# A nanobody against a cytosolic protein from Bacillaceae

The starting design was a 119-residue nanobody that laid all three CDR loops across the β-strands and an adjoining helix of its target, a cytosolic protein from Bacillaceae. Every structure and binding outcome described here was computed, not measured.

Target sequence: MPILRPIMGRFEKQCETSDQHLDPTLQTRYYKKNSSELFLLLEQLLRRKQNLRIISSSREHGEIAAELNGAKKCFAVITVTGLMPLETAVDITISTEQSSPLGIYPTLKKELLSLYDAINNEFEFIGAGRYGNK

Starting nanobody, numbered sequentially rather than by an antibody scheme: QVQLVESGGGLVQPGGSLRLSCAASGSVSRLHRMGWYRQAPGEQRESVASMNRHGSAYYADSVKGRFTISRDNAKNTVALQMNSLKPEDTAVYYCHALQYRGYNILQYWGQGTQVTVSS

The predicted pose of the binder on its target:
């Protein structure tokens, strides 16, 4: 009788950030820039990124949805939230409808962190997880 | 498929308060944004307030400072505390949810709950 695999984290089809995420690399990142300006510049950064196509962009809600066409097709939702004039949170959710024999979550996490790397290169990072992770 | 059920509407005098509540059921995983729209007779449906799953809130200018949106992601509920109500707030209030499924942007609507502000 084959052993049924339980639903494991490796097979999750969604990877997202939060302030209290158990994985420190997936904690919400904060940047020293006005939220409206960060949103506009982030939108421009994403339009220049290869293999990324913006599906929708809402300045009103601080949200950008995009298709990522790397090794697997993924969909990102990036949220920009202003807390103080120079304190802006960026959250990322990556999801997919595709699967991988060894699980798709590591691929989603890699895509998510690649987006954060690009954002960190453009904006001044000030901390993560409400600054418990600097 | 997501079903949204509103409650909490009614008749209230000007200056009064009401609390609307909405519960989502069905395929509710990762509802990204939940909120409220309203529609008065003969008018277009307009956005009132919304909150994304990370806690960022939007308010229409006409309700800022009077209405407060809150959301419980674990229960997939959203609520709207409406204070200092005016006759102009009279409308059918609809719960709304937005879900990203790939590049498809899915929207769901409740059946609506009547709010009437009148003497």
């Amino acid at each position: 009788m084959p052993i049924l695999r339980p639903i494991m984290g490796r097979f999750e089809k969604q990877c997202e950030t939060s302030d209290q995420h158990l994985d420190p690399t997936l904690q919400t990142r904060y940047y020293k820039k006005n939220s409206s300006e960060l949103f506009l510049l982030l939108e421009q950064l994403l339009r220049r990124k290869q293999n990324l196509r913006i599906i929708s962009s809402s300045r009103e809600h601080g949200e950008i949805a995009a298709e990522l066409n790397g090794a697997k097709k993924c969909f990102a939702v990036i949220t920009v939230t202003g807390l103080m004039p120079l304190e802006t949170a960026v959250d990322i959710t990556i999801s997919t409808e595709q699967s991988s024999p060894l699980g798709i979550y590591p691929t989603l996490k890699k895509e998510l962190l690649s987006l954060y790397d690009a954002i960190n290169n453009e904006f001044e990072f000030i901390g993560a997880g409400r600054y418990g992770n600097k | 498929q997501v079903q949204l059920v509103e409650s909490g509407g009614g008749l209230v005098q000007p200056g009064g308060s009401l609390r609307l509540s909405c519960a989502a059921s069905g395929s509710v995983s990762r509802l990204h944004r939940m909120g409220w729209y309203r529609q008065a007779p003969g008018e277009q449906r307009e956005s009132v307030a919304s909150m994304n799953r990370h806690g960022s809130a939007y308010y229409a200018d006409s309700v800022k400072g009077r209405f407060t949106i809150s959301r419980d992601n674990a229960k997939n509920t959203v609520a709207l505390q409406m204070n200092s109500l005016k006759p102009e707030d009279t409308a059918v209030y609809y719960c709304h949810a937005l879900q990203y499924r790939g590049y498809n942007i899915l929207q769901y609507w409740g059946q609506g709950t009547q709010v009437t502000v009148s003497s």

The target's Glu63 formed a polar hub, accepting hydrogen bonds from binder His32 and Tyr100 and a salt bridge from binder Arg33. On the helix, target His61 met binder Arg33, Ser50 and Tyr58, with the tyrosine also reaching target Glu60. Binder Arg30 and Arg53 engaged target Gln14 and Glu16, respectively, while CDR2 residues His54 and Ser56 covered target Thr79, Thr81 and Asp91. In CDR3, Tyr100 and Tyr103 rested on a hydrophobic patch formed by target Ile55, Ala65, Phe75 and Val77.

Each round modified the best design so far, called the reference, and was judged against it.

## Round 1: p.His32Asn

The CDR1 substitution p.His32Asn was predicted to be tolerated, with no gain, so the starting design remained the reference. The histidine had hydrogen-bonded to target Glu63 and leaned on target Val77, whereas the smaller asparagine only grazed them. This suggested that these particular contacts contributed little.

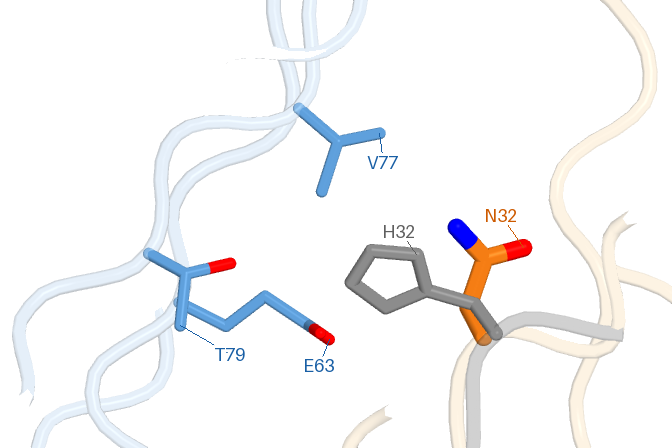
Binder p.His32Asn, with the old side chain in gray, the new one in orange, and target Glu63, Val77 and Thr79 in blue. The close-ups each come from a single predicted structure, whose polar contacts are dashed; the text follows the consensus of the predictions, so the two can differ.

## Round 2: p.Tyr100Phe

In CDR3, p.Tyr100Phe was expected to reduce affinity and was dropped. Without its hydroxyl, the ring lost the hydrogen bond to target Glu63 and exchanged target Ala65 for Phe75, while staying against Val77. Binder Tyr103 gained contacts with target Lys73 and Cys74, and binder His32 lost target Val77. The hydroxyl probably anchored the ring between the acidic hub and the hydrophobic patch.

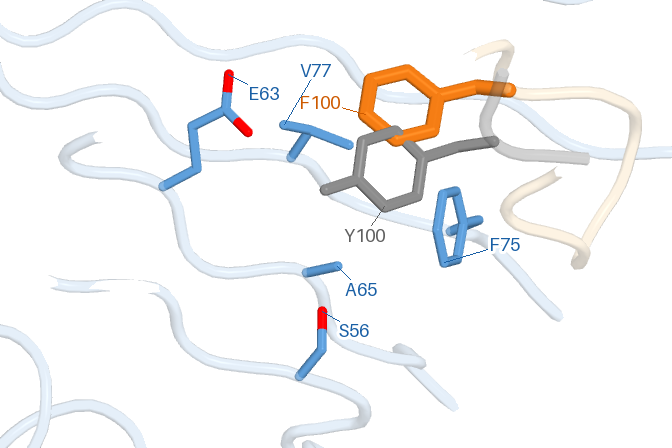
Binder p.Tyr100Phe beside target Glu63, Ala65, Phe75 and Val77.

## Round 3: p.Ser56Gly + p.Tyr103Ser

The pair p.Ser56Gly + p.Tyr103Ser was predicted to be advantageous and became the reference. In CDR2, Gly56 kept little of the serine's contact with target Thr81. In CDR3, Ser103 retained target Phe75 but gave up the tyrosine's contact with Ile55. Meanwhile, binder Arg53 settled against target Glu16, and binder His54 hydrogen-bonded to it. Smaller side chains may have let the loops seat better, although neither substitution was tested alone.

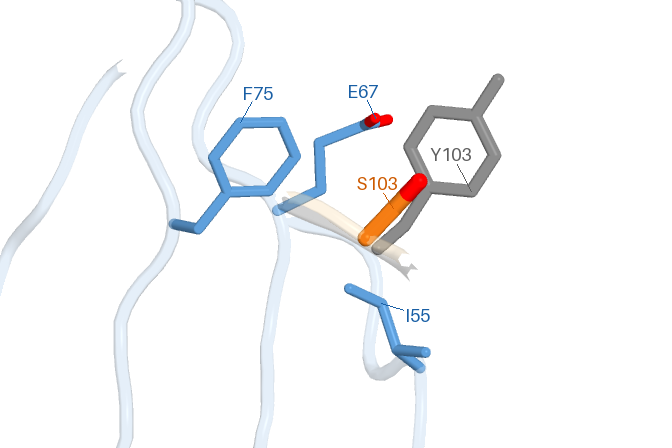
Binder p.Tyr103Ser near target Ile55, Glu67 and Phe75.

## Round 4: p.Asn52Ser

Predicted affinity was essentially unchanged by p.Asn52Ser, which was not kept. This CDR2 asparagine had only brushed target Thr79 and Thr81, and serine was similarly loose against Glu63 and Thr79. Binder Arg33 gained a hydrogen bond to the backbone of target His61 as binder His54 lost its bond to target Glu16, perhaps an even trade.

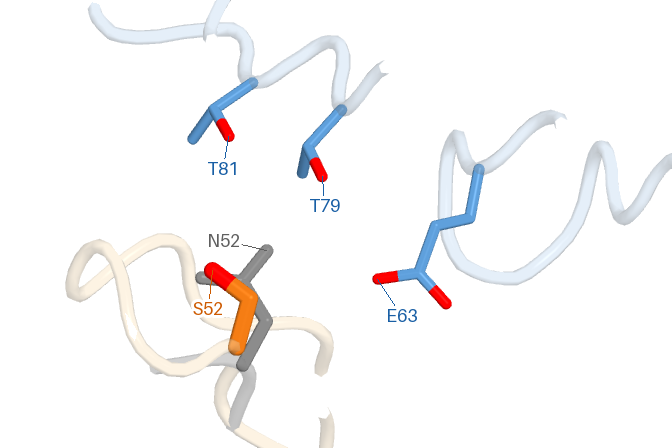
Binder p.Asn52Ser with target Glu63, Thr79 and Thr81.

## Round 5: p.Arg30Ile

In CDR1, p.Arg30Ile was predicted to be tolerated, leaving the reference as it was. Isoleucine lay against target Gln14 but could not reproduce the arginine's hydrogen bond to it. Binder Asn52 may have compensated by bonding to the backbone of target His61 and contacting target Glu63 and Thr79.

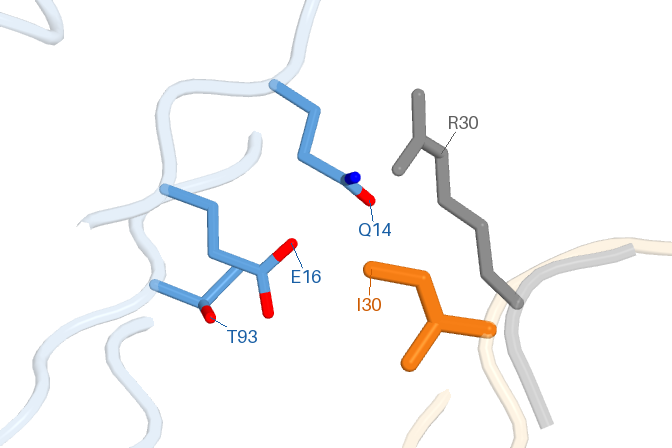
Binder p.Arg30Ile beside target Gln14, Glu16 and Thr93.

## Round 6: p.Tyr100Phe + p.Gly102Ala

Together, p.Tyr100Phe + p.Gly102Ala were predicted to be damaging and were discarded. Binder Phe100 covered target Ala65, Phe75 and Val77 but lost Glu63. Binder Ala102, like the glycine, hardly reached target Phe75 and Glu97. Although binder Ser103 gained a hydrogen bond to target Glu67, the outcome echoed round 2, again implicating the missing hydroxyl.

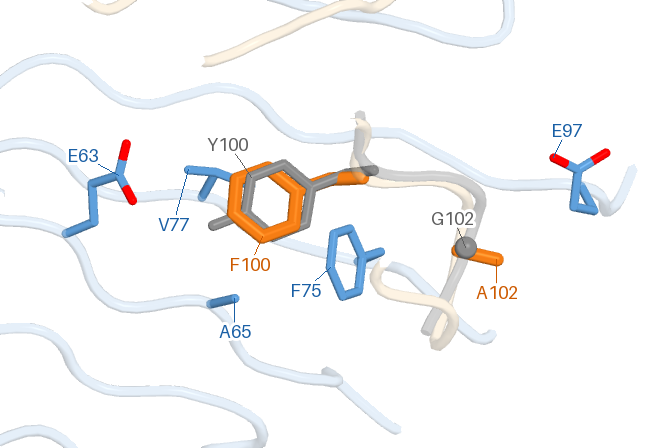
Binder p.Tyr100Phe + p.Gly102Ala among target Glu63, Ala65, Phe75, Val77 and Glu97.

## Round 7: p.His54Gly

The CDR2 substitution p.His54Gly was expected to enhance affinity and was carried forward. Histidine had hydrogen-bonded to target Glu16 and pressed against Glu16 and Asp91, while glycine merely skimmed target Thr79, Thr81 and Asp91. Nearby, however, binder Asn52 now bonded to the backbone of target His61 and Gly62 and rested on Thr79. Removing the ring, or adding backbone flexibility, probably let the loop fit the target more closely.

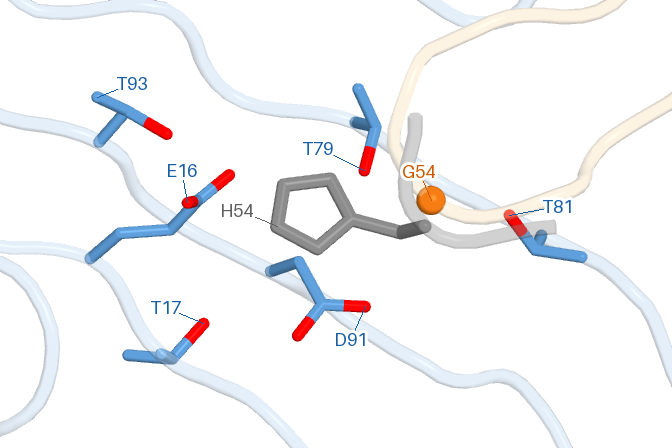
Binder p.His54Gly facing target Glu16, Thr79, Thr81 and Asp91.

## Round 8: p.Ser103Thr

The prediction for p.Ser103Thr was neutral, and serine stayed. In the current reference, binder Ser103 hydrogen-bonded to target Glu67. Threonine, with its extra methyl group, contacted target Ile55 instead, apparently replacing a polar interaction with a nonpolar one of similar worth.

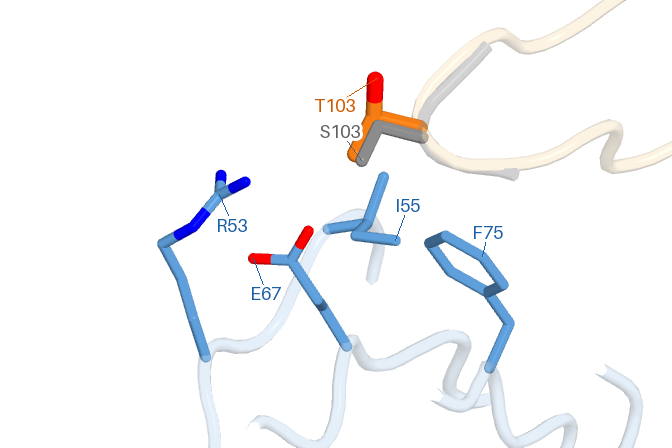
Binder p.Ser103Thr near target Arg53, Ile55, Glu67 and Phe75.

## Round 9: p.Gly56Glu + p.Ser103Asp

Introducing p.Gly56Glu + p.Ser103Asp was expected to reduce affinity sharply, and neither was retained. The backbone of binder Gly56 had hydrogen-bonded to target Thr81; glutamate instead lay against that threonine and bonded to the backbone of target Gly82. Binder Asp103 touched target Ile55 but put a negative charge beside target Glu67, the serine's former partner. Binder Tyr58 and Tyr100 also lost packing contacts. Charge repulsion was a plausible cause, though the two substitutions could not be separated.

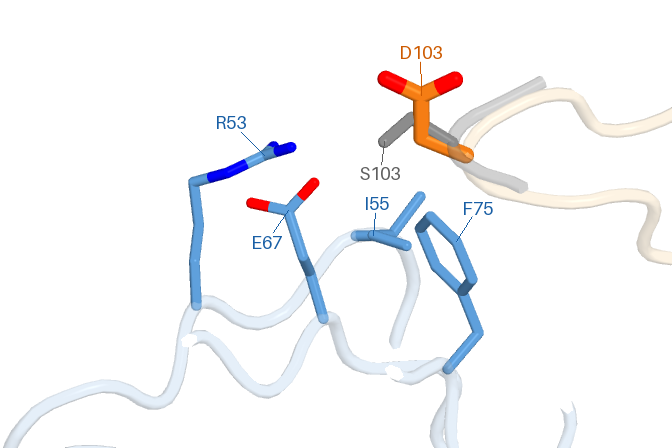
Binder p.Ser103Asp with target Arg53, Ile55, Glu67 and Phe75.

## Round 10: p.Ile105Phe

In CDR3, p.Ile105Phe was predicted to be severely damaging and was rejected. Isoleucine had made only glancing contact with target Ile55 and Ser56, and phenylalanine found no lasting partner. Over in CDR1, Arg30 lost its hydrogen bond to target Gln14. These modest changes did not explain so large a penalty.

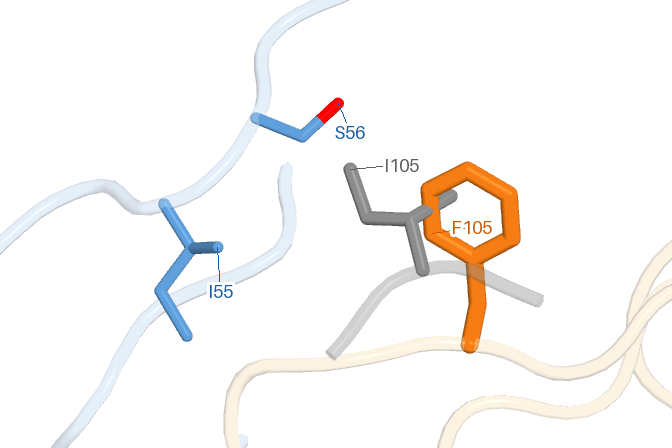
Binder p.Ile105Phe near target Ile55 and Ser56.

## Round 11: p.Arg30Lys + p.Arg53Lys

The charge-preserving pair p.Arg30Lys + p.Arg53Lys was expected to reduce affinity greatly, so the reference stood. Binder Arg30 had hydrogen-bonded to target Gln14, formed a salt bridge with Glu16 and touched Thr93, whereas lysine scarcely reached Gln14. Binder Lys53 kept the salt bridge to target Glu16 without the arginine's packing. Hydrogen bonds from binder Asn52 to target Gly62 and binder Gly56 to target Thr81 also vanished. Positive charge alone seemed insufficient, but neither lysine could be blamed individually.

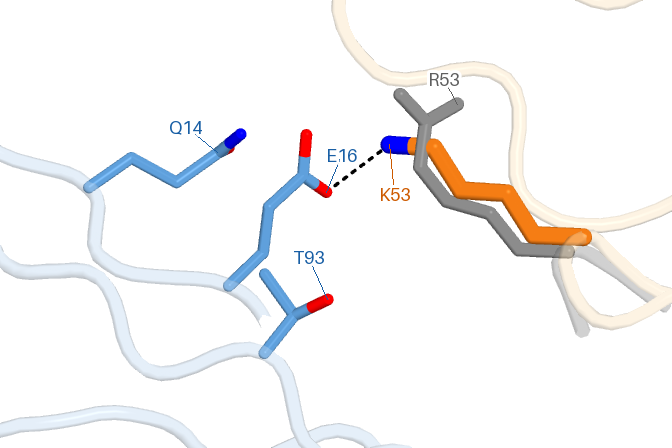
Binder p.Arg53Lys beside target Gln14, Glu16 and Thr93.

## Round 12: p.Arg33Asn

A damaging effect was predicted for p.Arg33Asn in CDR1, and it was set aside. Asparagine stayed against target His61, hydrogen-bonded to it and made a backbone hydrogen bond to target Glu63, but the arginine's salt bridge to that glutamate was gone. CDR2 contacts also shifted, with binder Gly56 losing its bond to target Thr81 and binder Tyr58 leaving target His61. The acidic hub appeared to prefer a long, charged partner.

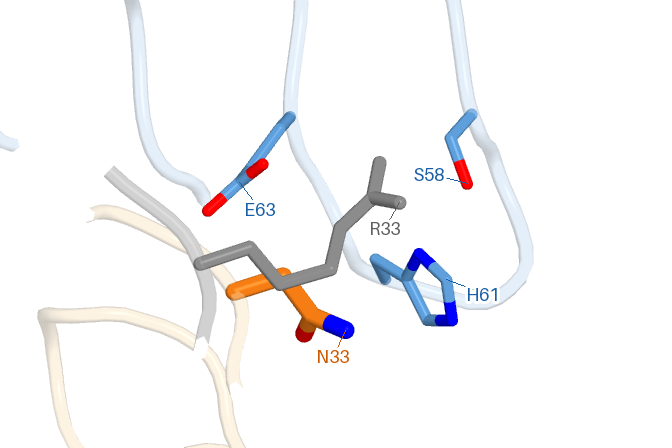
Binder p.Arg33Asn with target Ser58, His61 and Glu63.

## Round 13: p.Arg30Ile

Tried on the current reference, p.Arg30Ile was expected to enhance affinity and was adopted. Isoleucine gave up the hydrogen bond to target Gln14 and the salt bridge to Glu16, yet still nestled against Gln14 and Thr93. A compact hydrophobic side chain may have covered this surface at a lower cost in desolvation and lost flexibility. The background differed from that of the neutral round 5 only by p.His54Gly, so the benefit apparently depended on that substitution.

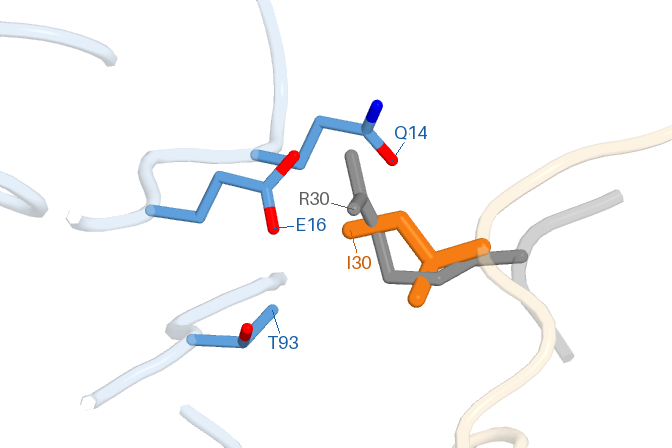
Binder p.Arg30Ile with target Gln14, Glu16 and Thr93.

## Round 14: p.Ser29Phe

The neighbouring substitution p.Ser29Phe was predicted to be tolerated without benefit and was not kept. Serine had just grazed target Gln14, while phenylalanine spread over target Lys13, Gln14 and Ser95. New polar contacts also linked binder Val28, His32 and Arg101 to target Gln14, Thr93 and Glu97, respectively. Why the richer interface brought no gain was unclear.

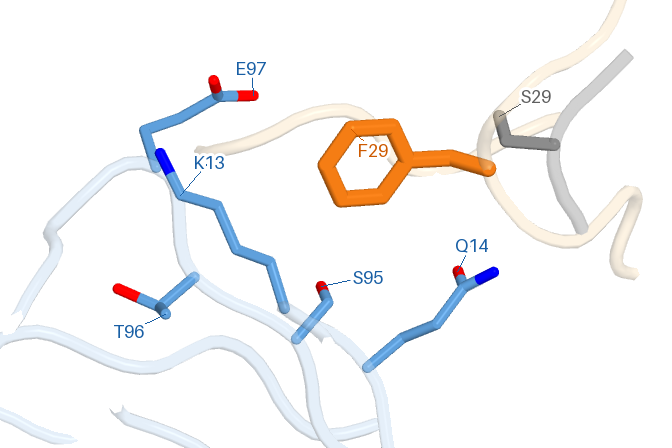
Binder p.Ser29Phe beside target Lys13, Gln14 and Ser95.

## Round 15: p.His32Asn

Repeating p.His32Asn left expected affinity about the same, and histidine was retained. Either side chain now rested on target Val77, and with asparagine present, binder Arg33 added packing against target Glu63. As in round 1, the imidazole ring seemed dispensable.

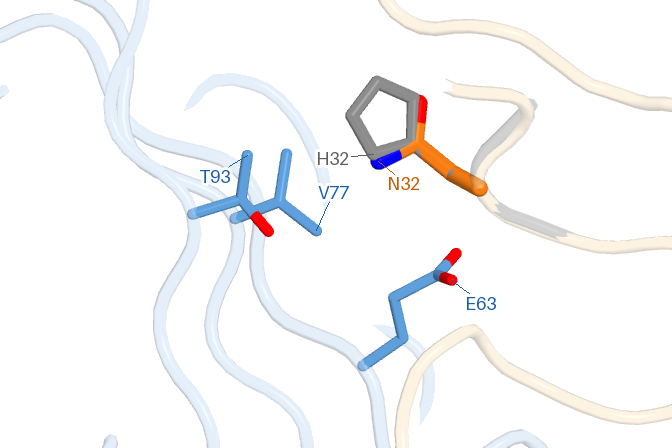
Binder p.His32Asn near target Glu63, Val77 and Thr93.

## Round 16: p.Val28Thr + p.Asn104Arg

The combination p.Val28Thr + p.Asn104Arg was predicted to be tolerated and did not displace the reference. Neither original residue had consistently touched the target. In CDR1, Thr28 gained a backbone hydrogen bond to target Gln14, while Arg104 in CDR3 remained unengaged. Both side chains were probably too peripheral to matter much.

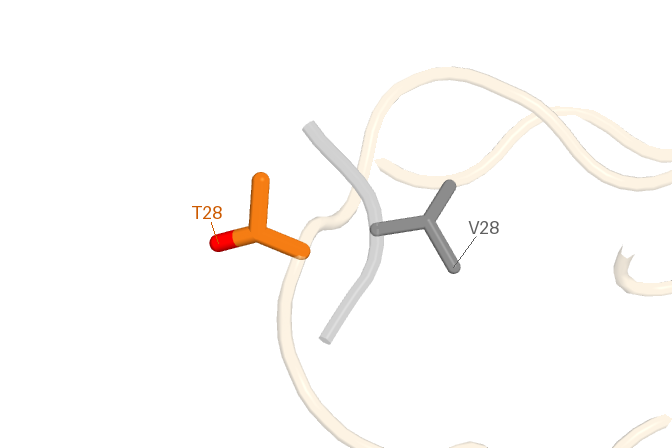
Binder p.Val28Thr, with no target residue close enough to be drawn.

## The best design and what the target favored

The best design was the reference from round 13, carrying p.Arg30Ile + p.His54Gly + p.Ser56Gly + p.Tyr103Ser. Together, these were expected to enhance affinity greatly over the start, and the interface was modelled with confidence.

Final sequence: QVQLVESGGGLVQPGGSLRLSCAASGSVSILHRMGWYRQAPGEQRESVASMNRGGGAYYADSVKGRFTISRDNAKNTVALQMNSLKPEDTAVYYCHALQYRGSNILQYWGQGTQVTVSS

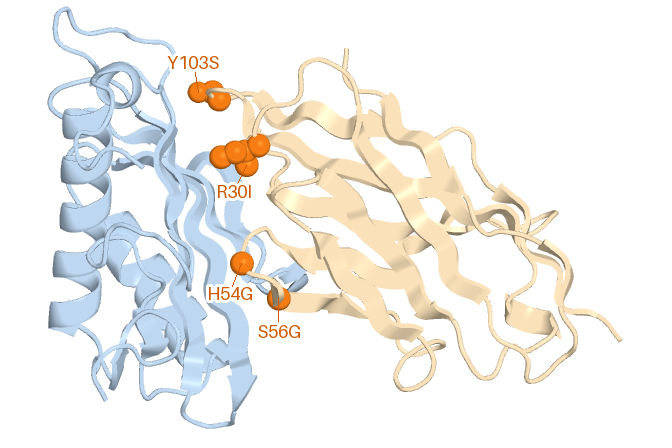
The whole final complex, with the target in pale blue, the binder in pale orange and side chains that differ from the start as orange spheres.

The predictions favored a binder built around target Glu63, with an arginine at binder position 33 for the salt bridge and a tyrosine at 100 to hydrogen-bond to it while covering target Ala65 and Val77. Binder Ser50, Asn52 and Tyr58 held the region around target His61, and binder Arg53 paired with target Glu16.

Around that core, they favored compact residues: glycine at binder position 54 and, with it in place, isoleucine at 30 against target Gln14 and Thr93. Glycine at binder position 56 and serine at 103 were favored as a pair, ending up hydrogen-bonded to target Thr81 and Glu67, and threonine also served at 103. Binder positions 28, 29, 32, 52 and 104 accepted the alternatives tried without gain.

The predictions disfavored removing the binder's Tyr100 hydroxyl, exchanging Arg33 for asparagine, placing phenylalanine at 105, putting lysines at both 30 and 53, and putting acids at both 56 and 103, where the latter faced target Glu67.